User: The target is a heme-binding protein from Sulfolobaceae.

Target sequence: MNILNKLGISDELADMLINEAVRKAKELGVNVSIAIVDEGGELKAFKRMDGAPILTIQIAIDKSWTAVSFGIPTHEWYNILKDNPSLAMGFPKIPRLIIFGGGFPIIYKEQVIGGIGVSGASAEQDMEIAKSALKRLES

Starting minibinder sequence: SNLQEMLNVLIEYYEEKKGQMSKTTVILMKLFIRFYKRLLRHITRYSNRELLRIINGAYPVVVALLGKEAEAKFKKYYEALAKEMEEKVRAEQ

Predicted complex (target, then binder):
């Protein structure tokens, strides 16, 4: 029997990541939406802090999807595309693709097991919040 | 499947030409190979309409990375897949 074996983030780990992201957002004095997607890009866990605008909901989800789909942080797209502006202009046509900061793949033992997306603050603060949450995987 | 054949075109072109590609092109080819591998692996996570939108949106970006011969091969399988998906979307009403 051929069965596809996939590593994916557990709901318990997703909750831990969201809780750390919220802690960091509060430390920075910002209100954000935080999305965790599984290894296939489906929403696993989500929180919108009070005060985070409605538009941050879909943006956080799409950042996490982009990150898991390509396996790189969403802000790395700028460094890849800066010398190819024609190509960069085509990327927003890809549905759900977010090429600015705040999305990171969730990596365990060199495998992408999910994605995290943060939206609602500056790109730098969104990235800092996501990075802080991902430190929960360092043991 | 036509999606698998599209992925095969990308892999074959990358392996054949990677020594002649710019750093940026090498990175982009690897990212799109990963993208199509994951799309194929998780195909059941997408509705027919969503999959159609994804393959249509990615197509012009991906072909910009390819030489003429590889582009022609990729286009053939893309058009077959797009037609297949359009028929499925219409059938779903």
């Amino acid at each position: 029997m051929n069965i596809l074996n996939k590593l994916g983030i557990s709901d318990e780990l997703a909750d831990m990541l969201i809780n750390e992201a919220v802690r960091k957002a509060k430390e920075l004095g910002v209100n954000v939406s935080i999305a965790i997607v599984d290894e296939g890009g489906e929403l696993k866990a989500f929180k919108r802090m009070d005060g985070a605008p409605i538009l941050t909901i879909q943006i956080a989800i799409d950042k996490s999807w982009t990150a898991v789909s390509f396996g790189i942080p969403t802000h790395e797209w700028y460094n890849i595309l800066k010398d190819n502006p024609s190509l960069a202009m085509g990327f927003p046509k890809i549905p759900r693709l977010i090429i600015f900061g705040g999305g990171f793949p969730i990596i365990y033992k060199e495998q992408v097991i999910g994605g995290i997306g943060v939206s609602g603050a500056s790109a730098e603060q969104d990235m800092e919040i996501a990075k802080s949450a991902l430190k929960r995987l360092e043991s | 499947s036509n999606l698998q054949e599209m992925l095969n075109v990308l892999i074959e072109y990358y392996e054949e030409k990677k020594g002649q590609m710019s750093k940026t092109t090498v990175i982009l080819m690897k990212l799109f190979i990963r993208f199509y591998k994951r799309l194929l692996r998780h195909i059941t996570r997408y509705s027919n309409r969503e999959l159609l939108r994804i393959i249509n949106g990615a197509y012009p970006v991906v072909v910009a990375l390819l030489g003429k011969e590889a582009e022609a091969k990729f286009k053939k399988y893309y058009e077959a897949l797009a037609k297949e998906m359009e028929e499925k979307v219409r059938a779903e009403q």

Expert: The structures and binding effects here are model predictions, so experiments might show something different.

User: What does R to F at position 38 of the binder do?

Expert: The modelled interface improves, and this variant becomes the current lead. On the binder's second helix, R38 hydrogen bonds to the backbone of target E39 and V68 and rests against V68 and S69. F38 gives up those bonds and lies against target G40, V68 and S69, while binder R41 and H42 lose their packing with target K6. A flat ring may suit this patch better than a flexible, charged side chain.

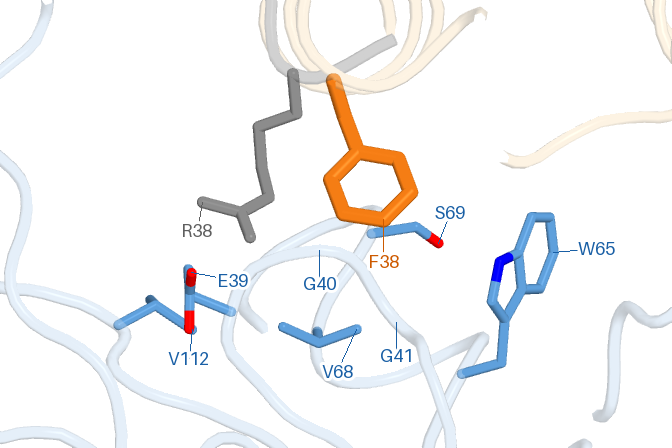
R to F at position 38, with the old side chain gray, the new one orange, and target residues including G40, V68 and S69 blue. Dashes in these pictures mark polar contacts in a single prediction; the discussion ignores those that don't recur across predictions.

User: And T to H at position 44?

Expert: Predicted affinity increases, so H44 joins F38 in the current lead. Neither threonine nor histidine keeps a steady contact with the target from this spot on helix 2, so the contacts don't explain the gain.

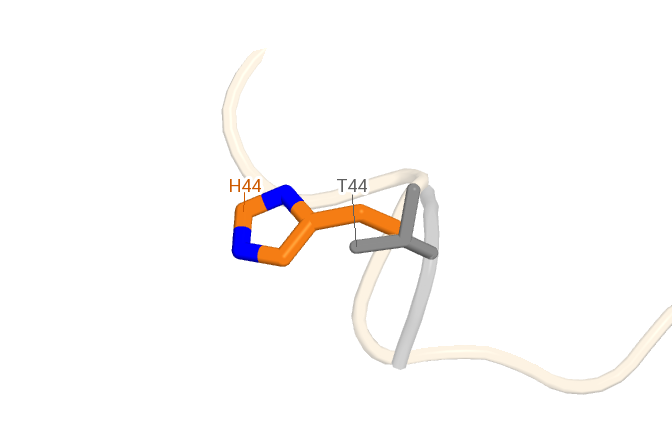
T to H at position 44, with no target residue near enough to draw.

User: What about R to N at position 34?

Expert: It is a much poorer predicted binder. R34, on helix 2, hydrogen bonds to the backbone of target F70 and lies along F70 and G71. N34 only grazes target S69 and F70, probably because it is too short to reach as arginine does.

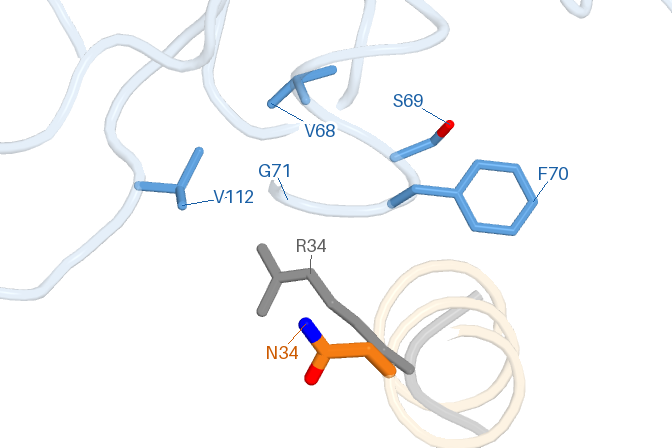
R to N at position 34, beside target S69, F70 and G71.

User: Suppose F to M at position 32, R to M at position 34 and A to E at position 58 come together?

Expert: The combination is computed to be strongly unfavorable. In the current lead, F32 sits against target F70, F91 and I94, R34 bonds to the target backbone, and A58 on helix 3 brushes target I94. The variant cannot be placed reliably on the target, so its contacts are unknown and no single mutation takes the blame.

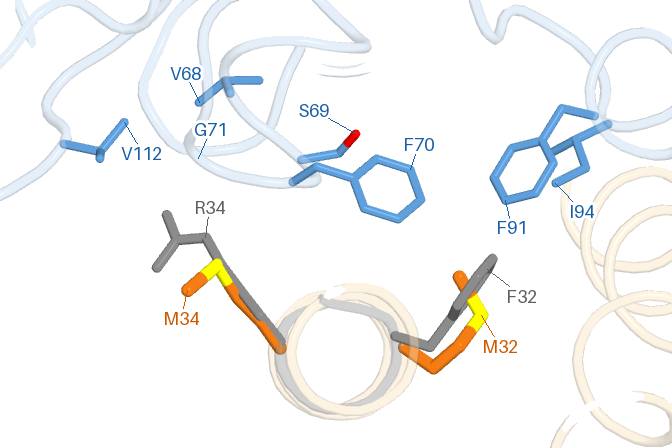
R to M at position 34 and F to M at position 32, laid onto the earlier pose near target F70, G71, F91 and I94.

User: How about F to N at position 35, F to L at position 38 and R to K at position 45?

Expert: Predicted affinity decreases sharply, and no dependable binding arrangement emerges. In the current lead, F35 meets target W65, S69 and F70, F38 covers the neighboring patch, and R45 forms salt bridges with target D38 and E39. Lysine preserves the charge, so losing the rings from helix 2 is a plausible cause, though the effects can't be separated.

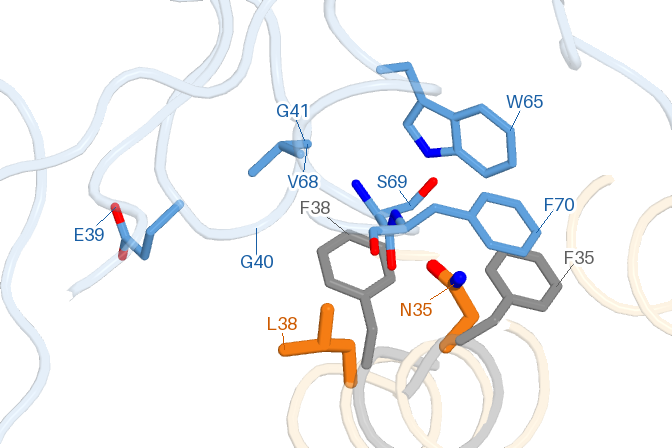
F to N at position 35 and F to L at position 38, overlaid on the earlier pose by target W65, V68, S69 and F70.

User: What happens with V to W at position 61?

Expert: The modelled interface deteriorates greatly. V61, on helix 3, fits against target G90, F91 and I94. W61 instead meets target W77, L81, F91 and P92, and binder L28 loses contact with target L81. The bulky ring seems to find new partners at the expense of the existing fit.

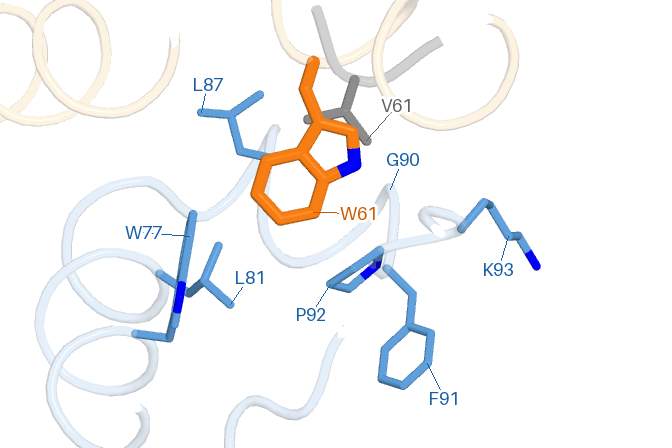
V to W at position 61, among target W77, L81, G90, F91 and P92.

User: And F to L at position 38, I to M at position 54 and V to A at position 61?

Expert: Together they are predicted to be very harmful, leaving the binder's placement uncertain. They remove the ring facing target V68 and S69, shrink the side chain facing target G90 and F91, and replace helix 3's I54, which skims target W65 and P95. Reduced nonpolar packing may be responsible, but no mutation is isolated.

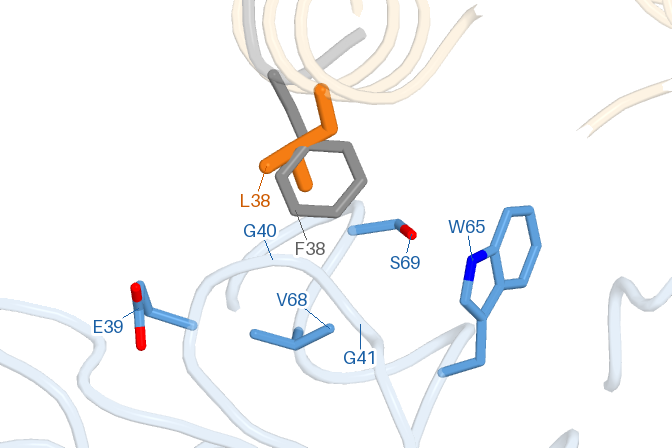
F to L at position 38, near target G40, V68 and S69.

User: What does G to A at position 57 do?

Expert: Predicted affinity decreases a great deal. G57, on helix 3, lightly touches target K93, I94 and P95. A57 and its binder neighbor A58 both settle against target I94, while binder L28 parts from target L81. Even a methyl group here may shift how the helices sit.

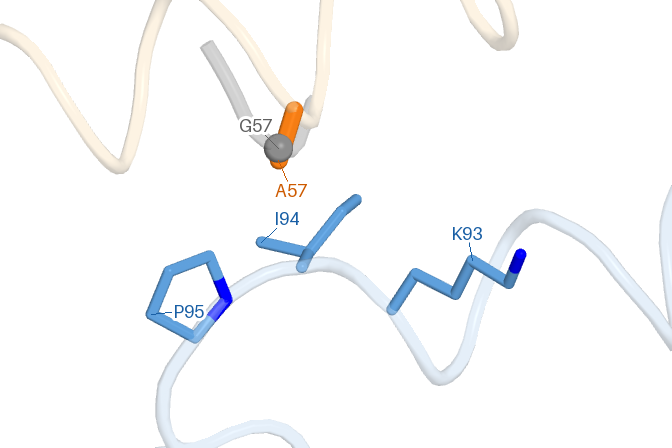
G to A at position 57, next to target K93, I94 and P95.

User: How do T to F at position 24, F to W at position 32 and F to L at position 35 fare?

Expert: This variant is a far poorer predicted binder, with no trustworthy placement. On helix 2 of the current lead, T24 just reaches target I80, while F32 and F35 both contact target F70. Enlarging one ring and removing the other could spoil that fit, although F24 may also contribute.

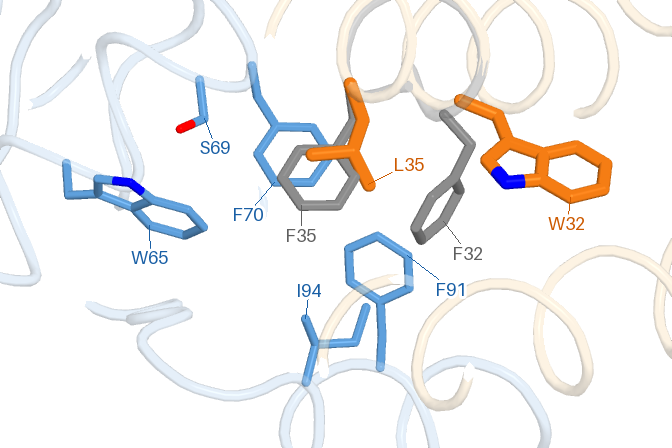
F to L at position 35 and F to W at position 32, with target W65, F70, F91 and I94.

User: What about F to Y at position 35 alone?

Expert: That is computed to be unfavorable. Y35 keeps phenylalanine's contacts with target W65, S69 and F70, but binder L28 loses target L81. The added hydroxyl gains no hydrogen bond to the target and may be costly to bury.

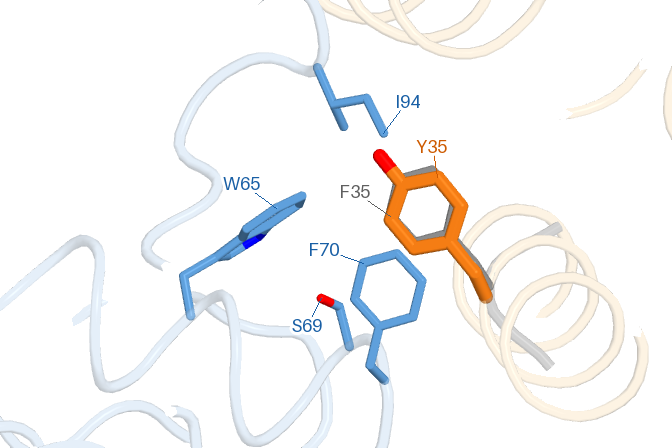
F to Y at position 35, beside target W65, S69 and F70.

User: And L to F at position 31?

Expert: The mutation is predicted to be highly harmful. L31, on helix 2, nestles among target F70, I72 and W77, whereas the F31 variant has no reliable bound arrangement. The ring is still hydrophobic, so size or shape is the likely problem.

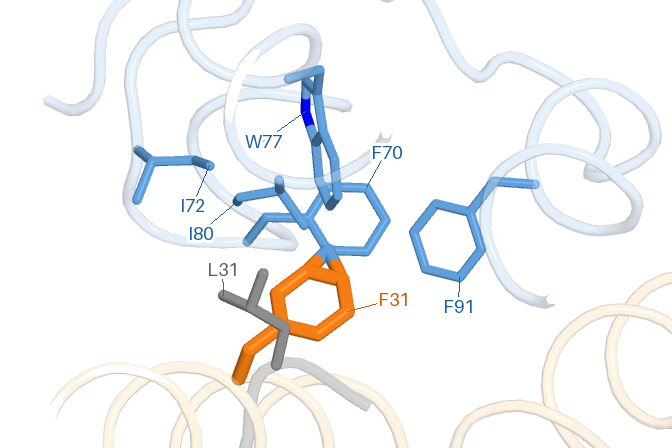
L to F at position 31, among target F70, I72 and W77.

User: What if it is L to Q at position 31?

Expert: The modelled interface deteriorates markedly. Q31 still touches target F70, I72 and W77, while binder A58 gains packing with target I94 and binder L28 loses target L81. A polar amide is probably a poor match for these nonpolar neighbors, even though it reaches them.

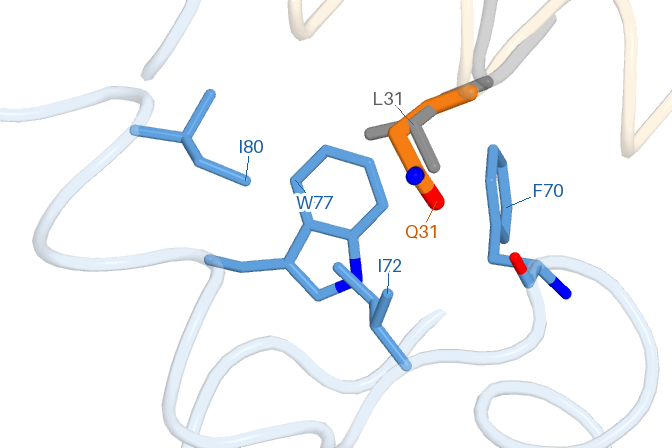
L to Q at position 31, with target F70, I72, W77 and I80.

User: How about T to L at position 24, R to H at position 45 and I to M at position 54?

Expert: Predicted affinity decreases steeply, and the variant's position on the target is unclear. Binder T24 and I54 make only glancing contacts, whereas R45 pairs with target D38 and E39 and rests on G40 and E42. Shorter and mostly uncharged, histidine would probably lose those salt bridges, but its share of the effect is unknown.

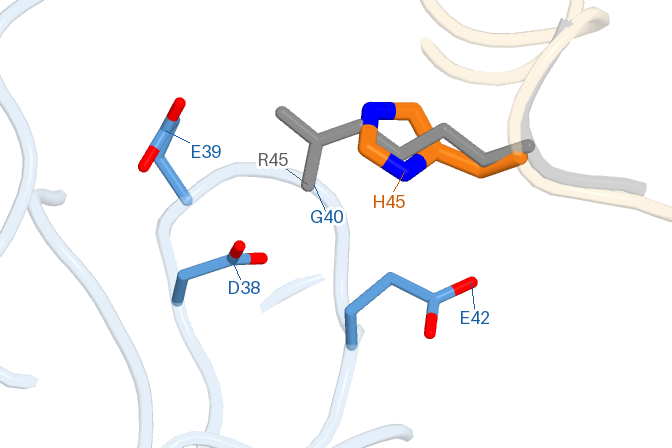
R to H at position 45, laid onto the earlier pose near target D38, E39, G40 and E42.

User: What comes of I to K at position 54, A to F at position 58 and A to V at position 64?

Expert: The set is computed to be very unfavorable. Light contacts on helix 3 become fuller ones: K54 with target W65, F58 with target F70 and I94, and V64 with target L87. However, K54 sits near the like charge of target R96, and binder L28 and F32 lose target L81 and I94, respectively. Repulsion, crowding or both may outweigh the added packing.

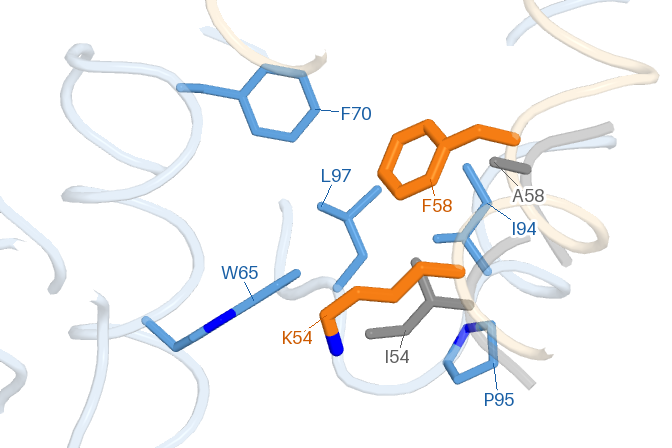
I to K at position 54 and A to F at position 58, near target W65, F70, I94 and P95.

User: And L to V at position 28?

Expert: It gives a poorer predicted binder. L28, on helix 2, leans on target I80 and L81, while V28 only skims target I80 and F91. Binder L65 picks up target L87, but that apparently doesn't compensate for valine's shorter reach.

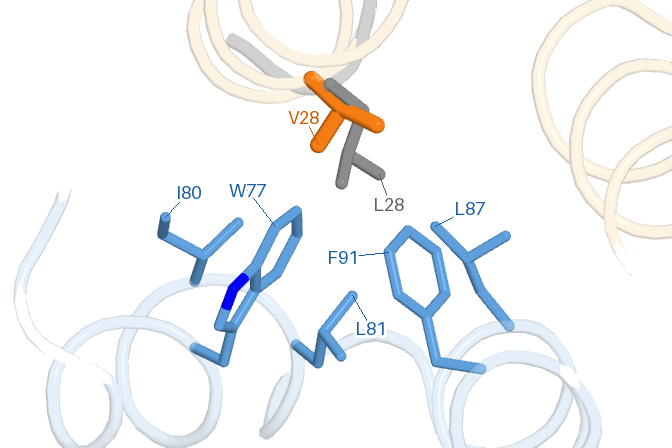
L to V at position 28, beside target I80, L81 and F91.

User: What about T to N at position 24, F to L at position 32 and Y to L at position 46?

Expert: The modelled interface improves, and all three mutations enter the current lead. N24 hydrogen bonds to the backbone of target I80, a residue T24 only brushes. L32 keeps target F91 but gives up F70 and I94, and L46, in a loop, loses tyrosine's hydrogen bond to target W65. Meanwhile binder L28, F35 and F38 gain target F91, I94 and W65, respectively. Helix 2 may be settling into a better fit, but the credit belongs to the set.

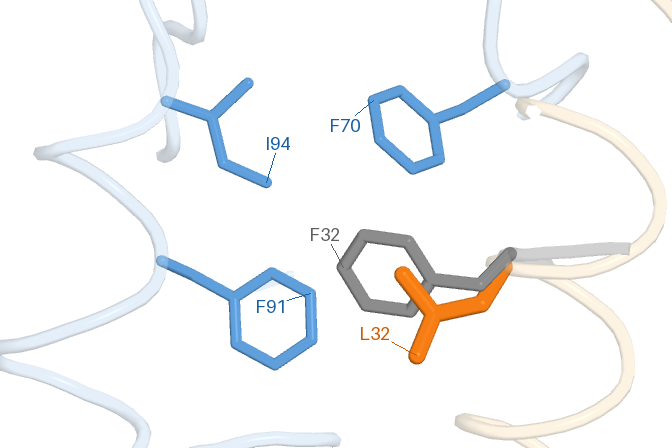
F to L at position 32, with target F70, F91 and I94.

User: From there, what do L to A at position 31, R to N at position 41 and R to N at position 45 do?

Expert: Predicted affinity decreases, so the current lead stays. L31's packing with target I72 and W77 and R41's with target K6 give way to faint contacts. N45 trades the salt bridges for a hydrogen bond to the backbone of target G40. Elsewhere, binder N24 moves its bond from target I80 to N79, binder F35 loses target I94, and binder L28 and R34 gain target W77 and V112. The lost packing and charge pairing may outweigh these gains.

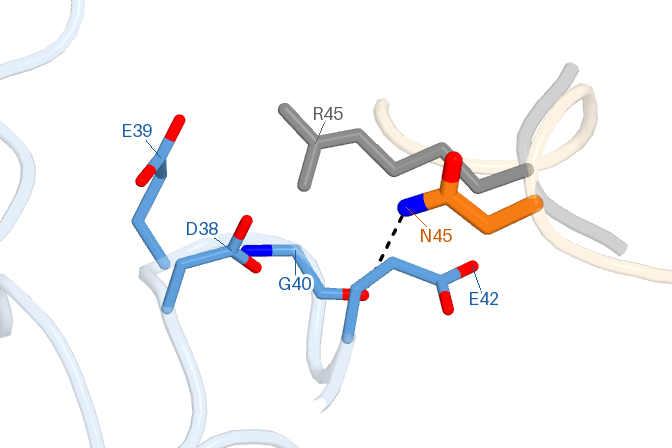
R to N at position 45, near target D38, E39, G40 and E42.

User: Which design is best overall, and what does this target want from a binder?

Expert: The best carries N24, L32, F38, H44 and L46. It is a far better predicted binder than the start, with a confidently modelled interface.

Its sequence: SNLQEMLNVLIEYYEEKKGQMSKNTVILMKLLIRFYKFLLRHIHRLSNRELLRIINGAYPVVVALLGKEAEAKFKKYYEALAKEMEEKVRAEQ

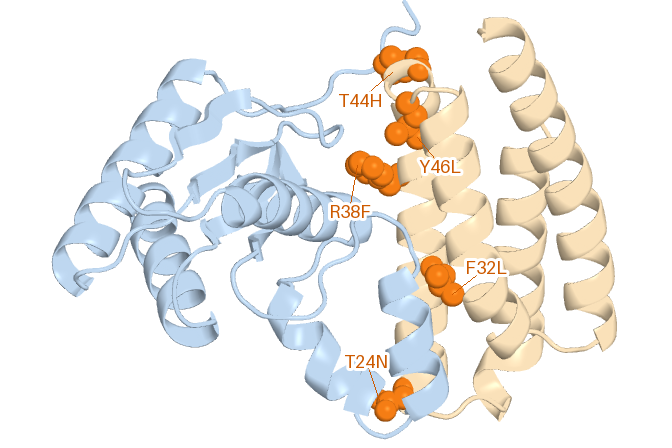
The whole final complex, with the target pale blue, the binder pale orange and side chains that differ from the start as orange spheres.

The predictions favor a hydrophobic face on helix 2. That means leucine at 28 against target I80 and F91, leucine at 31 against target I72 and W77, and phenylalanines at 35 and 38 over target W65, V68, S69 and F70. Around that face, they favor a long arginine at 34 to reach the target backbone and probably another at 45 for target D38 and E39, though position 45 only changes alongside others. N24, L32 and L46 are supported as a group, and H44 is predicted to help without an evident contact.

On helix 3, the predictions favor compact residues: glycine at 57 near target I94, and valine at 61 against target G90 and F91. They argue against added bulk at either position, a ring or polar amide at 31, a hydroxyl on the ring at 35, shorter side chains at 28 or 34 and, more tentatively, a positive charge near target R96.